Designing a minibinder against a bacterial ABM domain-containing protein

Target, an ABM domain-containing protein: MEITNSGTILFRNTMRITDGRLDGFRHAIARAVAFAQENGPQLMVEVFVDEERMLAYSFQLYRDSDSIRTHWRLSDPYIREVMEHCTVQHFEVFGHPDADIVAALKTPDGGSFPFSVSPRLAGFNRFEKPGES

Starting binder: MKSLDLIVDEKIKKGYARWIVSDVEFEDDSAIGYAFVFFWKKGELYNMRTFEIEVDYDEDEDDLREDIVREVRRKVRKIIIEEE

All structures and binding effects described here are computed predictions, not laboratory measurements.

1. Q: What do Y16→M and I20→N do in the binder's second strand? A: The pair is predicted to be very harmful. Originally, Y16 rests on target P108, and I20 on target D100 and A104. Losing a ring and making a nonpolar contact polar could both matter, but no reliable pose emerges to distinguish them. The starting binder remains the template.

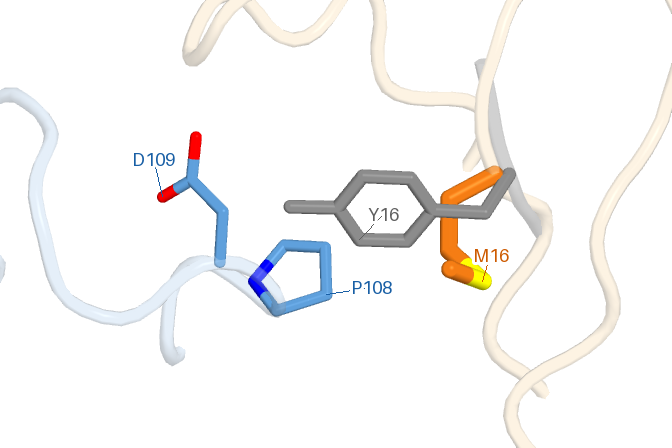
Y16→M near target P108 and D109, with the old side chain gray, the new one orange and target residues blue. Only one of the repeated predictions is pictured each time, with dashes for its possible hydrogen bonds; some don't hold up in repeat predictions, and the text doesn't count them.

2. Q: How does M48→I fare in the binder's fifth strand? A: It is predicted to be strongly harmful and is dropped. Methionine lies against the target's helical residues W72 and I79, whereas the isoleucine design cannot be placed with confidence. Branching near the backbone may fit poorly here.

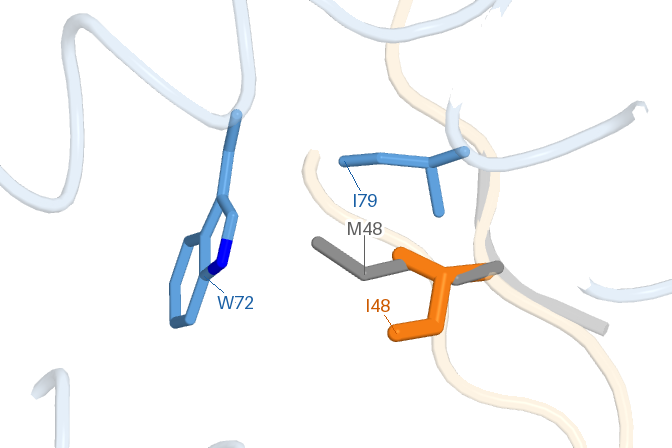
M48→I beside target W72 and I79.

3. Q: What about M48→Q at the same position? A: This substitution is predicted to be very helpful, and the design becomes the template. Glutamine keeps the contact with target I79 but leaves W72, while binder T50 stops packing against target D76. Lost contacts do not obviously explain a gain; perhaps a slim, neutral, polar side chain lets the strand settle better.

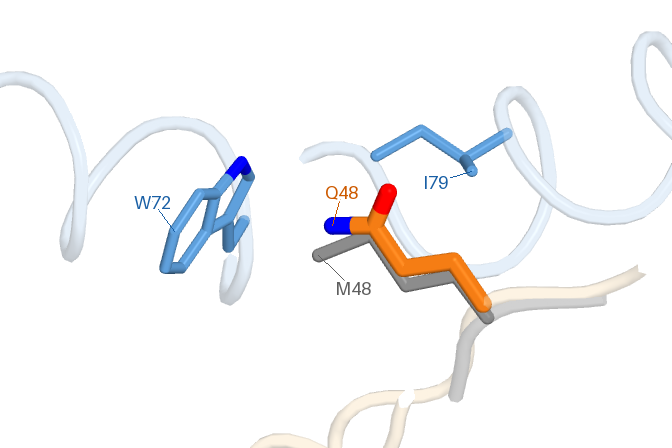
M48→Q beside target W72 and I79.

4. Q: What follows from Q48→H with E83→V in the binder's helix? A: Together they are predicted to be very harmful, so Q48 stays. Histidine touches target W72 as well as I79, and valine gives up a faint contact with target R80. Binder E44 loses its hydrogen bond to target Q89, and binder R49 its salt bridge to target D76. The ring may displace the strand, though neither substitution is tested alone.

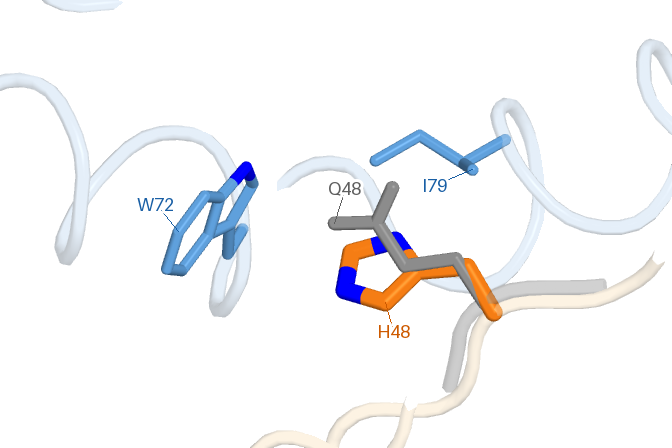
Q48→H with target W72 and I79.

5. Q: What happens with F38→L in strand four and N47→F in strand five? A: The prediction is strongly harmful, and the template stands. F38 occupies a hydrophobic patch formed by target W72, A104 and L105, while N47 only grazes target M83. With no dependable pose, an underfilled patch and a crowded position 47 both remain possible causes.

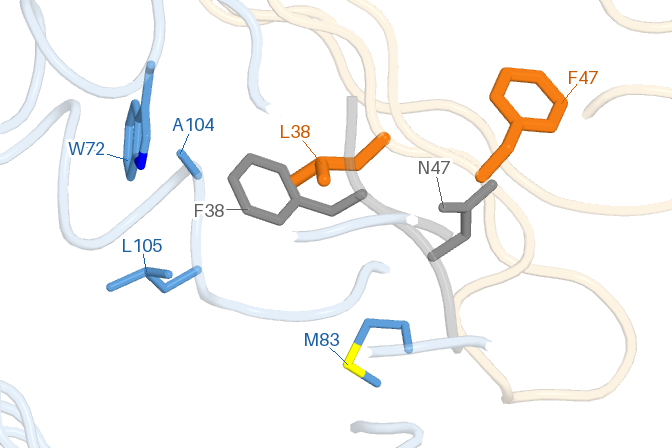
F38→L and N47→F near target W72, M83, A104 and L105.

6. Q: Does L45→I in strand five change anything? A: It is predicted to be harmless, with no gain that would justify keeping it. Isoleucine loses leucine's contacts with target M83 and F91, but retains both the packing and the backbone hydrogen bond with V88. That strand pairing may matter more than the side chain's exact shape.

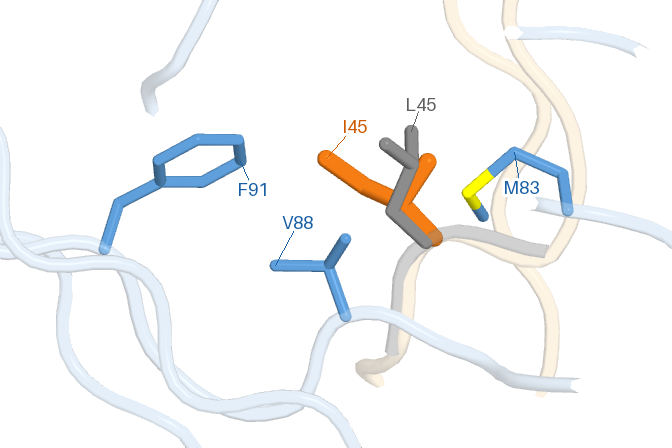
L45→I among target M83, V88 and F91.

7. Q: How do I7→S in strand one and W40→F in strand four compare with the template? A: The combination is predicted to be harmless but is not adopted. Serine nearly loses I7's contact with target A103, which binder I20 picks up. Phenylalanine meets target F113, where tryptophan met F91 and L105. Apparently a smaller ring can find another partner.

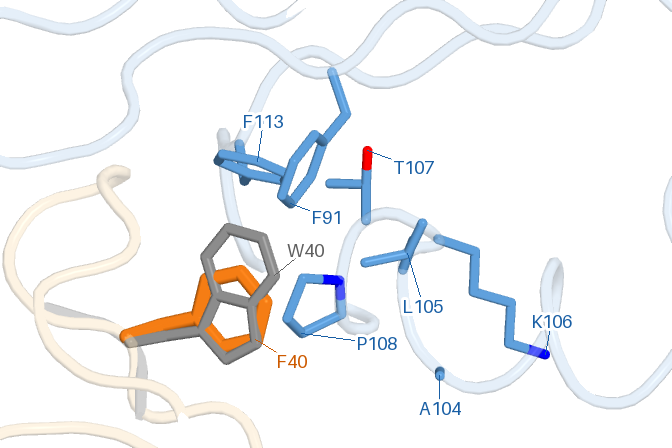
W40→F with target F91, L105, P108 and F113.

8. Q: What is the effect of N47→D with Q48→W? A: These neighbouring substitutions are predicted to be very harmful and are discarded. In the template, N47 brushes target M83 and Q48 rests on I79. The new design has no trustworthy pose, so either tryptophan's bulk or the added negative charge could be responsible.

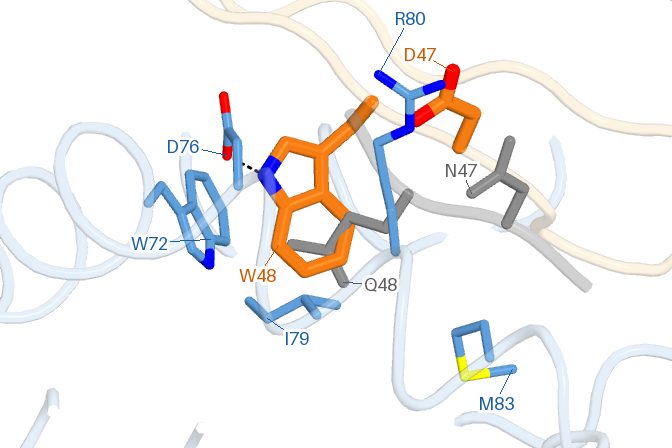
Q48→W and N47→D near target W72, D76, I79, R80 and M83.

9. Q: What comes of F36→L in strand four and G43→T in a binder loop? A: A strongly harmful effect is predicted, leaving the template unchanged. F36 spans target R69, W72 and R73, but leucine reaches only W72. Threonine adds just glancing contacts with target V88, S112 and F113. Reduced coverage of the helix or loss of glycine's flexibility could explain the result.

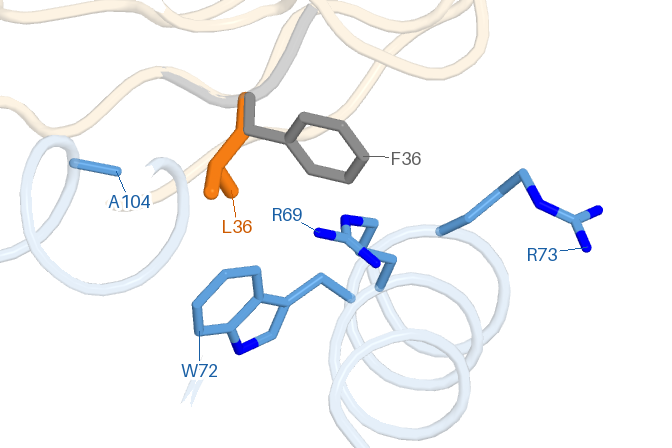
F36→L facing target R69, W72 and R73.

10. Q: What does the charge reversal R49→D do in strand five? A: It is predicted to be very harmful, and arginine stays. R49 forms a salt bridge with target D76 and lies along R80 despite their like charges. Aspartate yields no convincing pose. It might seem a good partner for R80, but it is probably too short to preserve the packing and may repel D76.

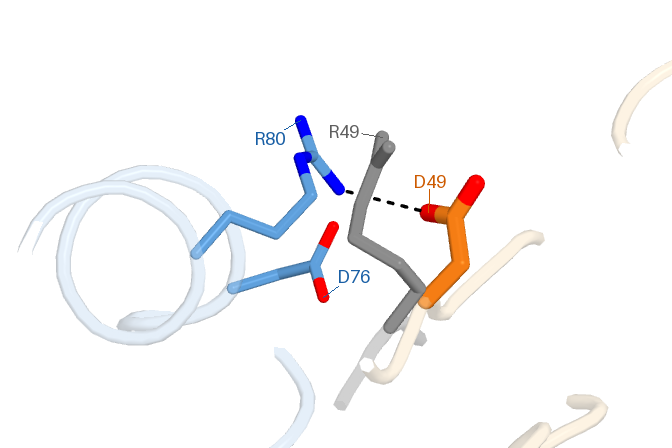
R49→D near target D76 and R80.

11. Q: How does the binder respond to I20→M and Q48→K? A: This design is predicted to be strongly harmful and is set aside. Methionine adds target W72 and I101 to I20's contacts. Lysine touches W72 alongside I79, and binder T50 again packs on target D76. That arrangement also appears with M48 and H48, hinting at a less favorable fit, although M20 may contribute.

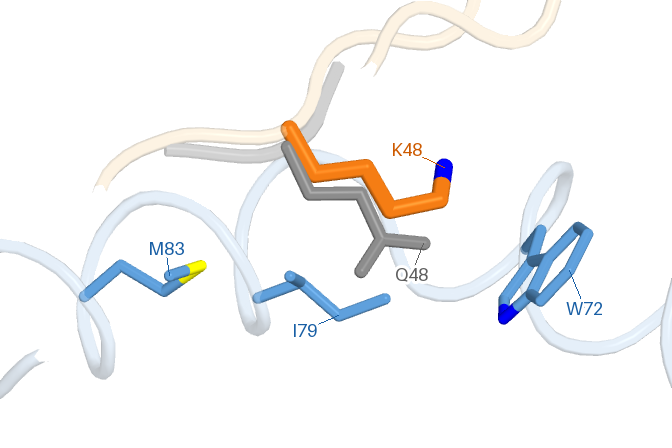
Q48→K beside target W72, I79 and M83.

12. Q: What happens when Y16→V accompanies W40→H? A: The pair is predicted to be helpful and enters the template. Valine keeps tyrosine's contact with target P108, while histidine trades target F91 and L105 for P108 and F113. Binder D9 gains a hydrogen bond to the backbone of target D109, despite their like charges. Smaller side chains may let this target loop approach more closely, but the credit cannot be divided.

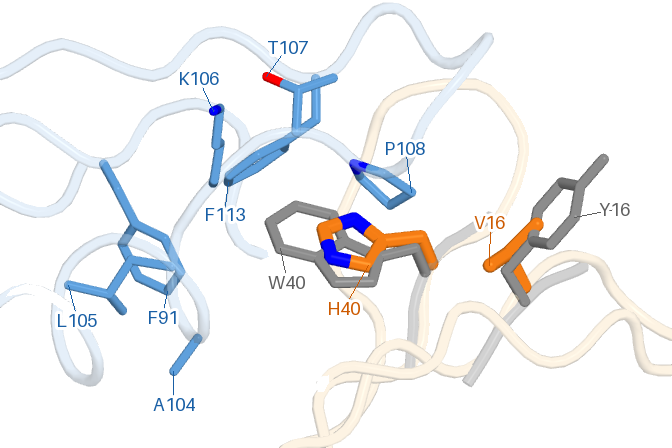
W40→H and Y16→V with target F91, L105, P108 and F113.

13. Q: What do D9→V in strand one and R49→M do? A: They are predicted to be harmful, and neither is kept. Valine loses D9's packing on target P108 and its bond to the D109 backbone. Methionine still lies on target R80 but cannot form a salt bridge with D76. Relieving like-charge repulsion at both sites seemingly fails to repay the lost polar interactions.

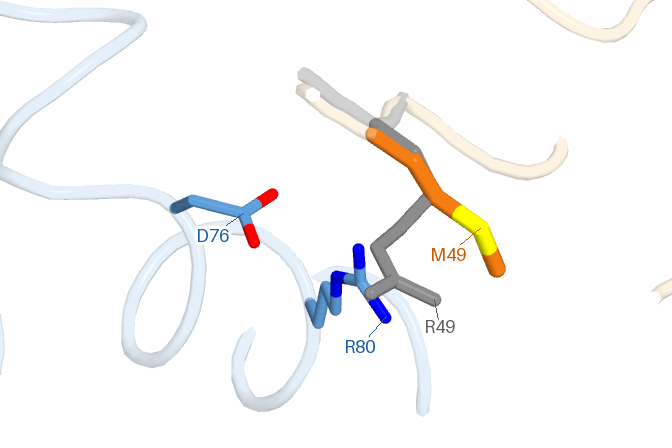
R49→M near target D76 and R80.

14. Q: How does glutamine at two sites, I20→Q and R49→Q, fare? A: The result is predicted to be very harmful, so the template holds. Q20 gains a hydrogen bond to target D100 but abandons A103 and A104. Q49 keeps target R80 and loses D76. The new bond probably cannot replace both the nonpolar packing and the salt bridge.

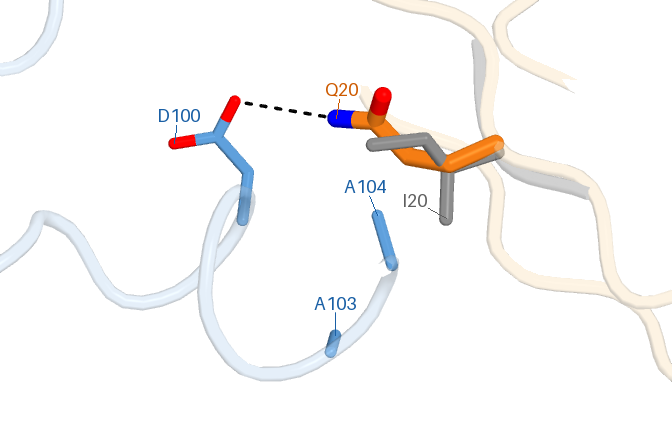
I20→Q with target D100, A103 and A104.

15. Q: What is the outcome of D9→S with F36→W? A: The pair is predicted to be harmless, though it is not carried forward. Serine loses the bond to target D109 and hardly reaches P108. Tryptophan retains target R69 and W72, leaves R73, and extends to D100, I101 and A104. Each substitution may be tolerated, or a gain may offset a loss.

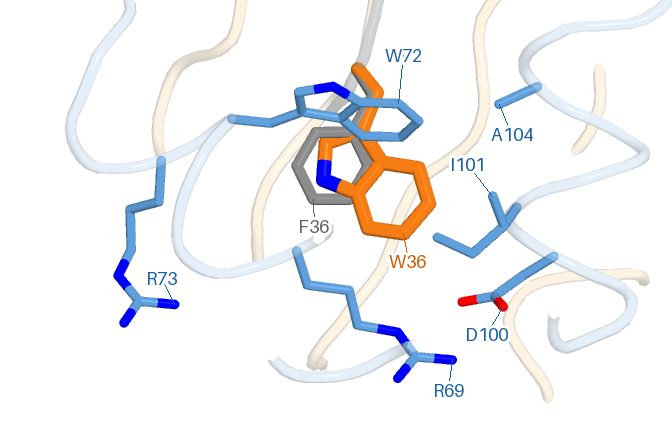
F36→W among target R69, W72, R73, D100, I101 and A104.

16. Q: What results from D5→L in strand one with I20→V? A: This design is predicted to be helpful and becomes the template. D5 had no lasting target contact, whereas leucine packs against target D100. Valine keeps target A103 and A104, while binder S22 now meets D100. Binder D23 loses its salt bridge to target R73. Removing a negative charge near D100 and trimming position 20 may jointly improve the fit.

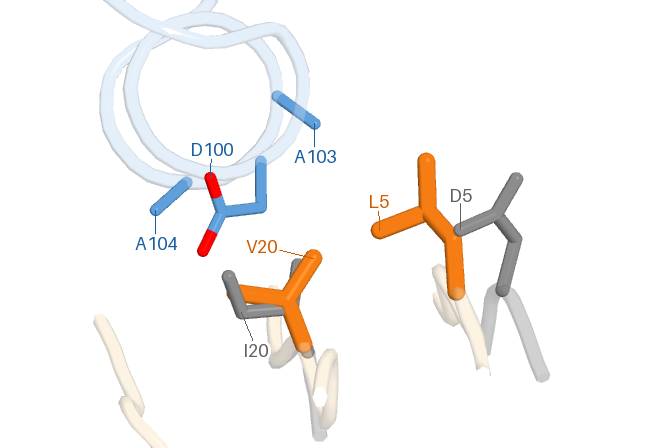
I20→V and D5→L near target D100, A103 and A104.

17. Q: What do H40→D and R49→Y do together? A: They are predicted to be strongly harmful and are not retained. Aspartate removes the ring that met target P108 and F113, and tyrosine cannot reproduce arginine's salt bridge to target D76. Either loss could matter, but the pose is too uncertain to tell.

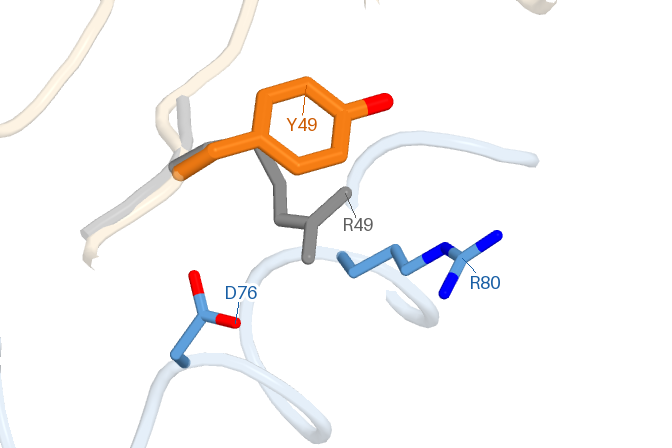
R49→Y, laid onto the earlier design's pose, beside target D76 and R80.

Design 16 is the best overall. It carries D5→L, Y16→V, I20→V, W40→H and M48→Q, has a confidently modelled interface, and is predicted to bind far better than the starting binder.

Final binder: MKSLLLIVDEKIKKGVARWVVSDVEFEDDSAIGYAFVFFHKKGELYNQRTFEIEVDYDEDEDDLREDIVREVRRKVRKIIIEEE

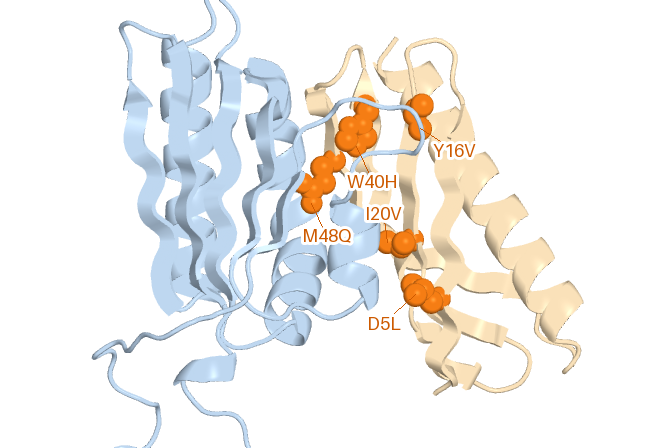
The final complex, with the target pale blue, the binder pale orange and side chains that differ from the start as orange spheres.

What does this target want from a binder? The predictions favor aromatic side chains at binder positions 36 and 38 around target W72, supported by binder Y34 and T50 along the same helix. At binder position 48 they favor glutamine against target I79, the only gain traced to a single substitution. At 49 they favor arginine, paired with target D76. Leucine or isoleucine serves at 45, whose backbone bonds to target V88, while neighbouring binder E44 makes polar contacts with target R16, T87 and Q89.

Along target D100 to A104, the predictions favor aliphatic side chains such as binder L5 and V20. Near target P108 and F113, they favor compact binder V16 and a modest ring such as H40. These preferences rest on paired substitutions and are less certain.

The clearest things to avoid are isoleucine at binder position 48 and aspartate at 49. The paired designs also caution against rings or positive charge at 48, other replacements of R49, leucine at 36 or 38, polar amides at 20 and aspartate at 40.